# A nanobody against a Prunus RNA ligase family protein

The surface in question is one face of a helix, the loop that follows it and some neighbouring strand and loop residues, a mixture of aromatic and charged side chains. It belongs to an RNA ligase/cyclic nucleotide phosphodiesterase family protein from Prunus.

Target: MENSVQDTLEELLESKDERQTYSLWAIPTDDVSCRIKKLMEGLRAEFGGPKIEPHITLTGSIRMSPDDVLNKFEALEDPIQGYVPKVEAVITRRSYYQCVCILFQQPYFKKMYEILDYCCRHFDMFSHDLPHLALLYGNLTEEKRKRAQEKVSILDESITDLSFPIASVALYKTNYQDKTLKSWEKIAQKILRPR

Starting nanobody: QVQLQESGGGLVQAGGSLRLSCAASGSFSFIFSTGWYRQAPGKEREFVAGIYFSGNTEYADSVKGRFTISRDNDTVYLQMNSLKPEDTAVYYCAAAIVLRDSGSYGYSYWGQGTQVTVSS

The predicted pose of the binder on its target:
């Protein structure tokens, strides 16, 4: 086996270009974000979990080099086109990242699914998830998940009437081994203009 | 309720072919997407191939030209040709399914996995 200074330098340079994990997020308007953050704080006070920035994942688990993902993000055209998601339901899941979630209405054009299809194809990704906004991350028992779901209605009794205007899309660097989310980082953002 | 049933795994010689099936059953409105993932021992689960309700498909680079995903009604197939020992893994199907009674939302569902072993 040859082990030289040149080989070591190339390994260091390769790690600089190594693929990393990203997500594309739709970010609601500030007023909606503030409302959702208060709801999230109430849930965390009883059930724990990390702070979450309110978002809808448009494409998750993107594996690309930093340069490639930025180029793809800069080339992305407005995927929302003024569409305003509306809450359908609050559900629970055994998944850590979807312990308590908002699901969105899709009553006639399946618009959210078309947006996800476009975004995923743009980043050469695939999604088997439905459009959602996580309110709580955690590994809760079934009993605690039911209580958390009920707690949402107590904390914000009109949540199921909420419209979800989107203010921006953002590219985040993520690390699914970091359950605190402290290493998760916004890399870039595009502010969307109402039309 | 809604279930995903995988089949078609097994042992095959390098260069051979297998066809995996993922059948969705139960009460639902439509399937937004169905994907295949695989996990080899000691490795992270990785995406293999997926198909959207639109008919659009995606493939991992490692399988392009060798694997073909297709759909017939609620059953999704993964045709795997020119198999290599590095394709050895447990293959899982996963689908985003919109429930019939709710009309607007659903869940991500996973199958239990099927073993594919490619011998040299």

Every structure and outcome here is computed, and none has been checked by experiment. Numbering runs sequentially along each chain, not by an antibody scheme. Each set of mutations goes into the working design, the best binder so far. At first that is the starting nanobody, which has no reliable placement on the target.

## The three binding loops

The first design is Ser33Pro/Gly106Asn, in CDR1 and CDR3, where the old residues have no assignable partners. The prediction is that the pair weakens binding. The placement stays uncertain; both changes restrict the backbone, which may be the cost.

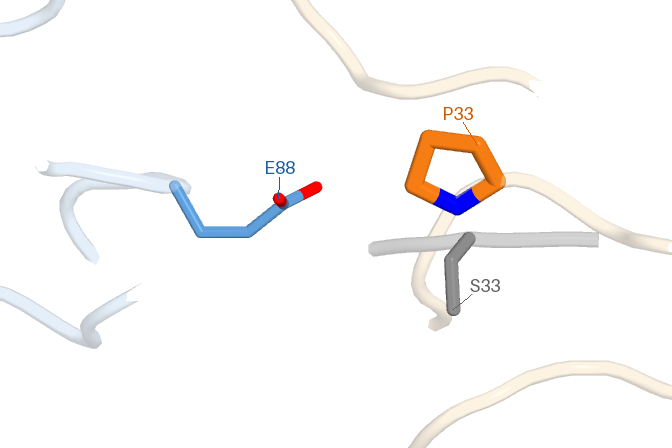
Ser33Pro near target Glu88, with the old side chain in gray, the new in orange and target residues in blue. Here and below, any dashes link polar atoms that lie close in one sampled model; the text follows the consensus of the predictions, so the two can differ.

Ile97Phe/Ser108Arg enlarges two CDR3 residues whose contacts are likewise unknown. With the working design as the baseline, it lowers predicted affinity. No definite complex emerges to say whether the ring or the positive charge is responsible.

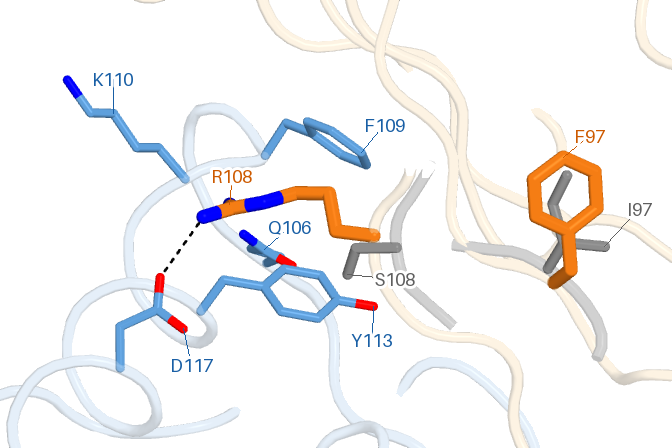
Ile97Phe/Ser108Arg with target Gln106, Phe109, Lys110, Tyr113 and Asp117.

Next is Ile51Pro/Tyr52Leu, at adjacent CDR2 positions with no established contacts. This binder is predicted to bind more weakly than the working design. It too remains unplaced, though I suspect proline disturbs the strand leading into the loop.

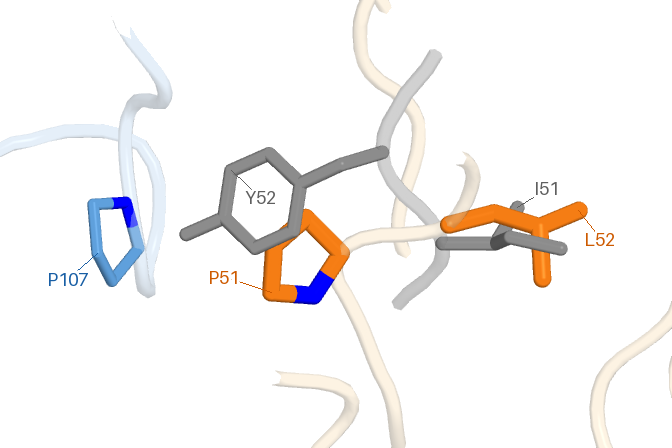
Ile51Pro/Tyr52Leu with target Pro107.

Glu58Asp/Ala96Phe shortens a CDR2 acid and replaces a CDR3 methyl with a bulky aromatic, again without known partners. The variant is expected to associate less readily than the working design, and the model is too uncertain to show why.

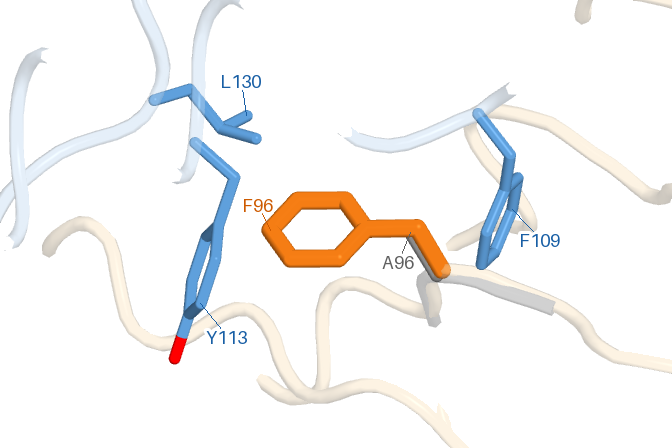
Ala96Phe with target Phe109, Tyr113 and Leu130.

Ala95Pro changes a single residue, its contacts undefined, near the start of CDR3. With this mutation, modelled binding is compromised. There is still no interface to read, but proline removes a backbone hydrogen-bond donor and could distort the base of the loop.

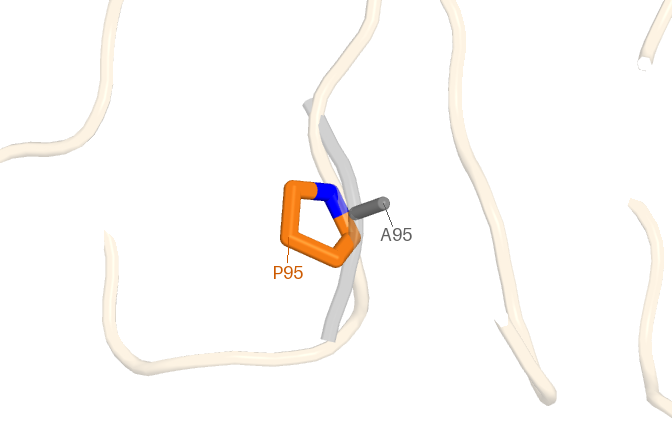
Ala95Pro, with no target residue close enough to draw.

Phe30Ile/Asn56Ser trims one side chain each in CDR1 and CDR2, neither with an identifiable partner yet. The expectation is that it weakens binding. The binder again fails to settle, so contacts offer no explanation.

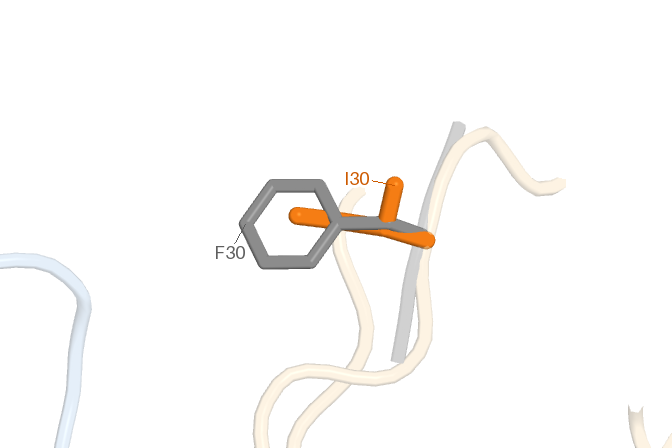
Phe30Ile, with no target residue in drawing range.

Ser102His puts an imidazole in the middle of CDR3, where the serine's surroundings are unknown. Against the working design, it keeps predicted affinity about at baseline. The docking remains unresolved, and the starting sequence stays in place.

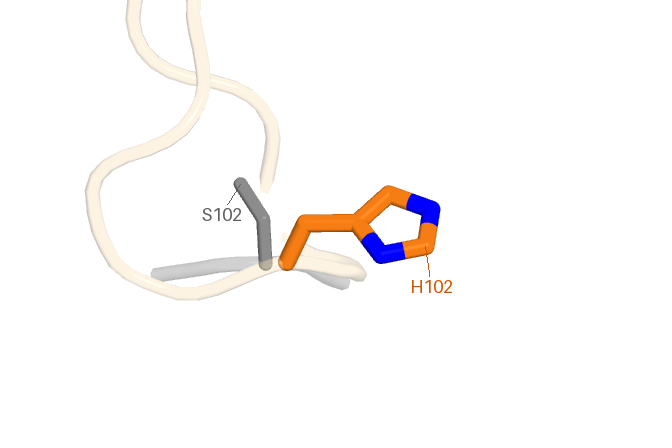
Ser102His, with no target residue near enough to show.

## The end of CDR3 and the flanks of CDR2

Consider Ser108Asp, which places an acid late in CDR3, at a serine with no assignable contacts. This binder is predicted to bind more strongly and becomes the working design.

There is now a credible complex, in which Asp108 rests against target His128 and hydrogen-bonds to it, despite the like charge of target Asp129 nearby. A short hydrogen-bond acceptor seems to suit this spot. That fits the earlier loss with arginine here, although that design also carried Ile97Phe.

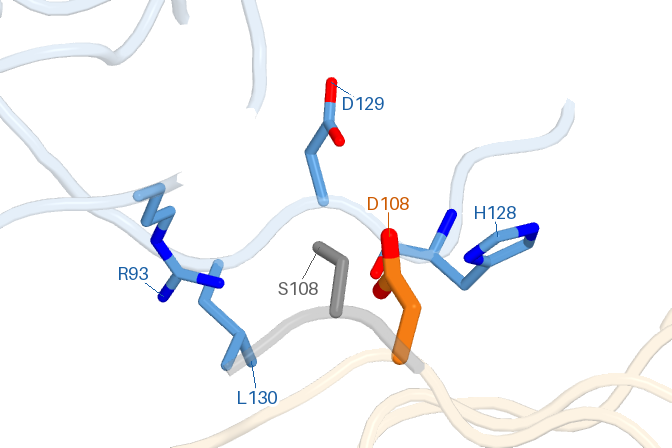
Ser108Asp with target Arg93, His128, Asp129 and Leu130.

Ile51Tyr/Thr57Asn/Glu58Ser reworks CDR2. Ile51 grazes target Phe126 and Thr57 grazes target Arg121, while Glu58 lies against target Phe126 and the similarly charged Asp124. The variant is modelled to associate less readily than the working design. Its placement becomes uncertain, so any relief of charge repulsion is apparently outweighed, perhaps by lost packing or the bulk of Tyr51.

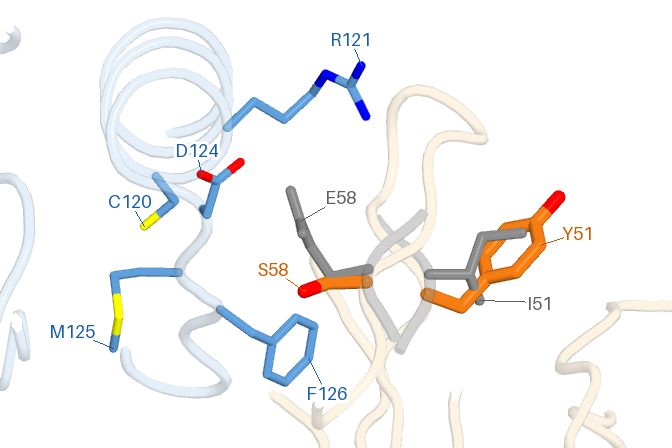
Ile51Tyr and Glu58Ser with target Cys120, Arg121, Asp124, Met125 and Phe126.

## CDR1 and the target helix

In Thr34Trp/Tyr107Asn, both old residues make only glancing contact: Thr34 with target Phe126, and Tyr107 with target Arg93 and Leu130. If these mutations were made, binding would be expected to suffer badly. The defined complex disappears, which such light contacts hardly explain. Tryptophan may simply not fit within the nanobody at position 34.

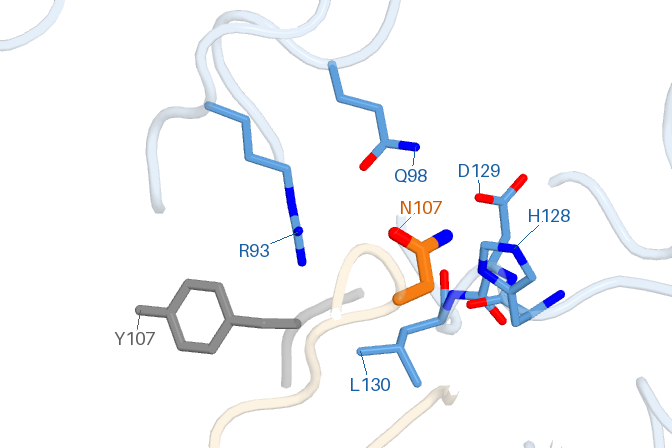
Tyr107Asn with target Arg93, Gln98, His128, Asp129 and Leu130.

Phe32Leu removes a CDR1 ring that sits against target Tyr113 and Leu130. The prediction is that it greatly weakens binding. The binder no longer docks reliably, suggesting that this working design depends on the reach or flat face of the phenylalanine.

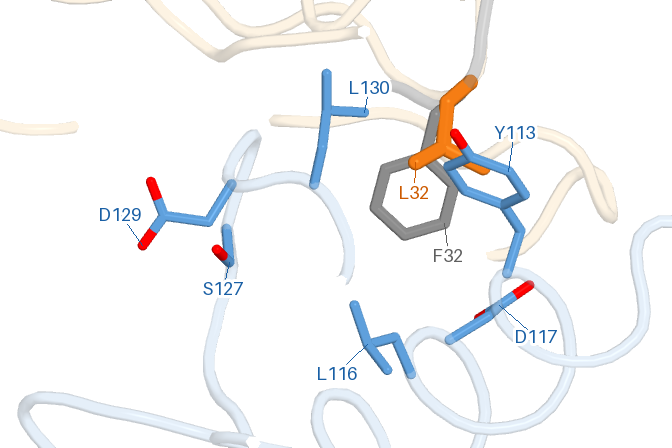
Phe32Leu with target residues including Tyr113, Leu116 and Leu130.

Phe32Leu/Asp108Asn replaces the same ring and also neutralizes the acid bonded to target His128. Relative to the working design, it sharply lowers computed affinity and leaves no trustworthy contacts. Since Phe32Leu alone is so costly, I cannot tell what the asparagine does.

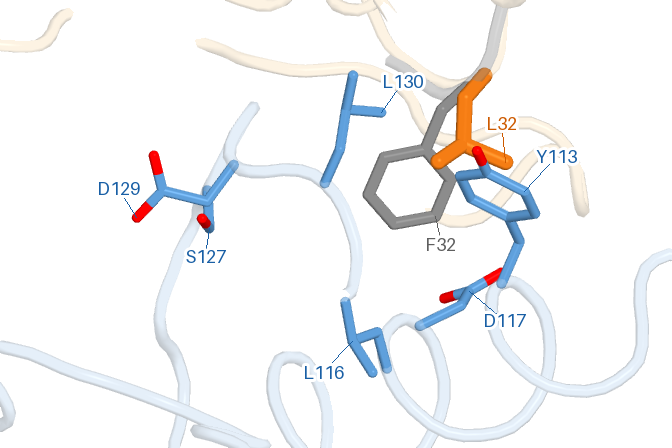
Phe32Leu in the double mutant, with target residues including Tyr113, Asp117 and Leu130.

Now take Phe30Glu/Ala94Glu/Gly103Trp. Phe30 leans on target Lys110 and Tyr113, Ala94 meets target His128, and Gly103 just brushes target Gln106. This binder is predicted to bind far more weakly than the working design and cannot be placed with confidence. Putting charges at two nonpolar contacts is a plausible cause, but so is swapping a flexible glycine for tryptophan.

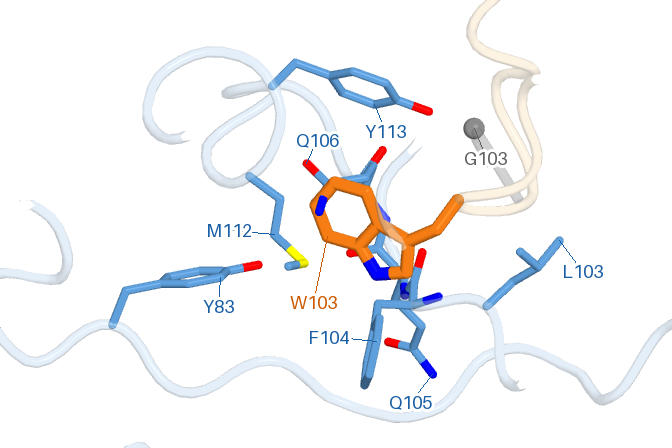
Gly103Trp with target residues including Leu103, Phe104, Gln106 and Tyr113.

## CDR2 around target Phe126 and Asp117

Tyr52Phe/Glu58Ile removes a hydroxyl and a charge. Tyr52 contacts target Asp117 and Phe126 and hydrogen-bonds to the target backbone at Met125 and Ser127; Glu58 sits against target Asp124 and Phe126. The variant is predicted to associate far more readily, and both mutations join Asp108 in the working design.

Phe52 gives up the hydrogen bonds but nestles among target Asp117, Cys120, Arg121 and Phe126, while Ile58 covers target Asp124, Met125 and Phe126. I read this as a better hydrophobic seat for the target's ring, together with relief of repulsion between acids, though neither mutation is tested alone.

The rest of the interface shifts too. Phe32 and Val98 reach target Phe109, and Asp108 gains a salt bridge to target Arg93. In exchange, Phe30 leaves target Tyr113, Phe32 leaves target Leu130, and Ser33 loses its hydrogen bond to the backbone of target Ser127.

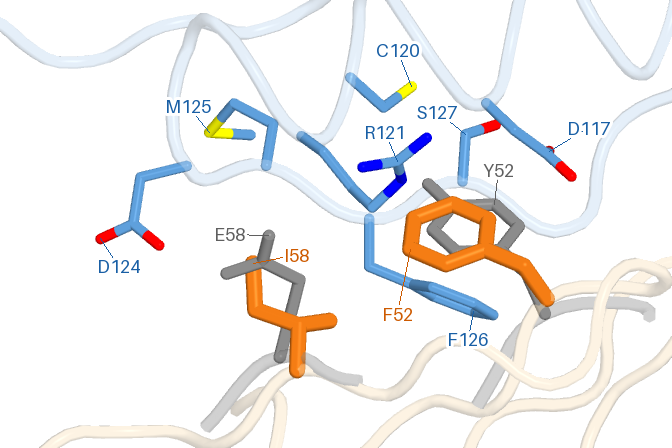
Tyr52Phe/Glu58Ile with target Asp117, Cys120, Arg121, Asp124, Met125, Phe126 and Ser127.

Ser54Thr adds a methyl to a residue that only skims target Asp117. With this change, predicted binding is essentially untouched, and it is not carried forward. Thr54 presses against that aspartate and hydrogen-bonds to it, but the bond may do little more than replace one made with water.

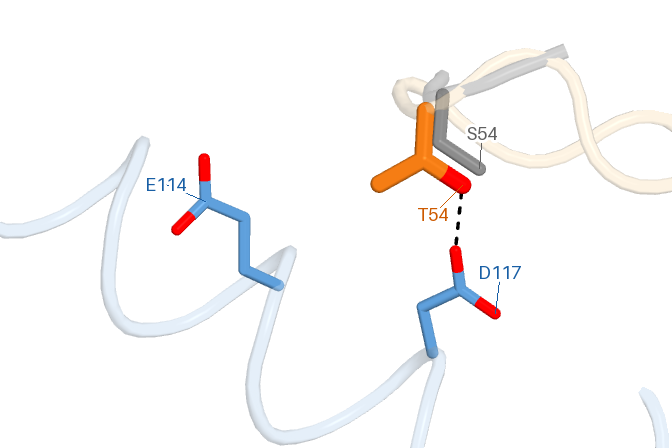
Ser54Thr with target Glu114 and Asp117.

## The centre and rim of the interface

Ser33Tyr enlarges a small CDR1 residue lying against target Phe126. The expectation is that it severely weakens binding. No dependable placement survives, and the likeliest reading is that there is no room for another ring here.

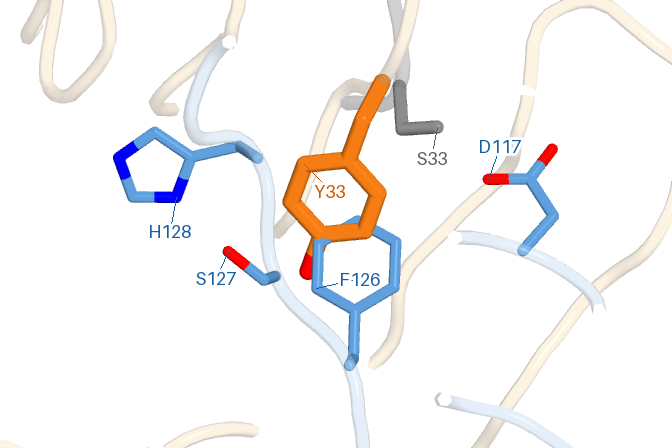
Ser33Tyr with target Asp117, Phe126, Ser127 and His128.

Phe32Leu/Ser54Thr/Tyr107Asp involves all three loops. Phe32 now rests on target Phe109 and Tyr113, Ser54 skims target Asp117, and Tyr107 scarcely reaches target Leu130. With the working design as the baseline, the trio greatly raises predicted affinity, and all three mutations are kept.

Leu32 retains both aromatic partners, and Thr54 hydrogen-bonds to target Asp117. Asp107 lies along target Arg94, forming a salt bridge with its side chain and a hydrogen bond to its backbone. Ser33 gains packing and a hydrogen bond with target Tyr113 and recovers its bond to the backbone of target Ser127. Meanwhile Phe52, Ala96 and Ser104 lose their packing against target Arg121, Leu130 and Gln106, respectively.

The new salt bridge is the tempting explanation, since Ser54Thr alone is neutral, but no design isolates Tyr107Asp. Leucine at position 32, so damaging earlier, may be tolerated because that position now faces target Phe109, or because other contacts hold the binder in place.

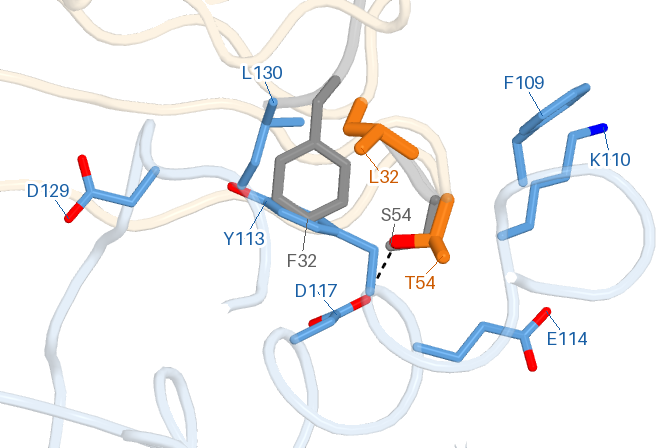
Phe32Leu and Ser54Thr with target residues including Phe109, Tyr113 and Asp117.

## The whole interface

The best design overall is Phe32Leu/Tyr52Phe/Ser54Thr/Glu58Ile/Tyr107Asp/Ser108Asp. It has a confidently modelled interface and is predicted to bind far better than the starting nanobody.

Final sequence: QVQLQESGGGLVQAGGSLRLSCAASGSFSFILSTGWYRQAPGKEREFVAGIFFTGNTIYADSVKGRFTISRDNDTVYLQMNSLKPEDTAVYYCAAAIVLRDSGSYGDDYWGQGTQVTVSS

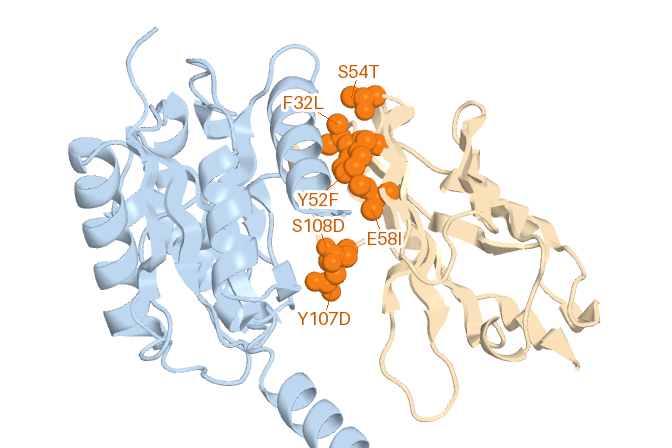
The final complex, with the target in pale blue, the binder in pale orange and side chains that differ from the start as orange spheres.

The predictions favor a hydrophobic cradle for target Phe126, built from binder Phe47, Phe52 and Ile58. Along the helix, they favor nonpolar side chains such as Leu32, Phe53 and Val98 over the patch formed by target Phe109 and Tyr113. Thr54 and Asn56 supply hydrogen bonds to target Asp117, although the threonine brings no predicted gain alone.

Late in CDR3, the preference is for short acids at positions 107 and 108, facing target Arg94 and Arg93. Target His128 is enclosed by the small binder residues Ala94 and Ala96 and the framework rings of Tyr37 and Trp110, and binder position 33 appears best kept small and polar.

The predictions argue against a bulky residue at 33 and proline at 95. More tentatively, because those mutations came in combinations, they disfavor proline at 33 or 51, larger residues at 94 or 96, arginine at 108 and an acid at 58 beside target Asp124. Position 32 depends on context: leucine is favored only in a design that also has the hydrophobic CDR2 and both CDR3 acids.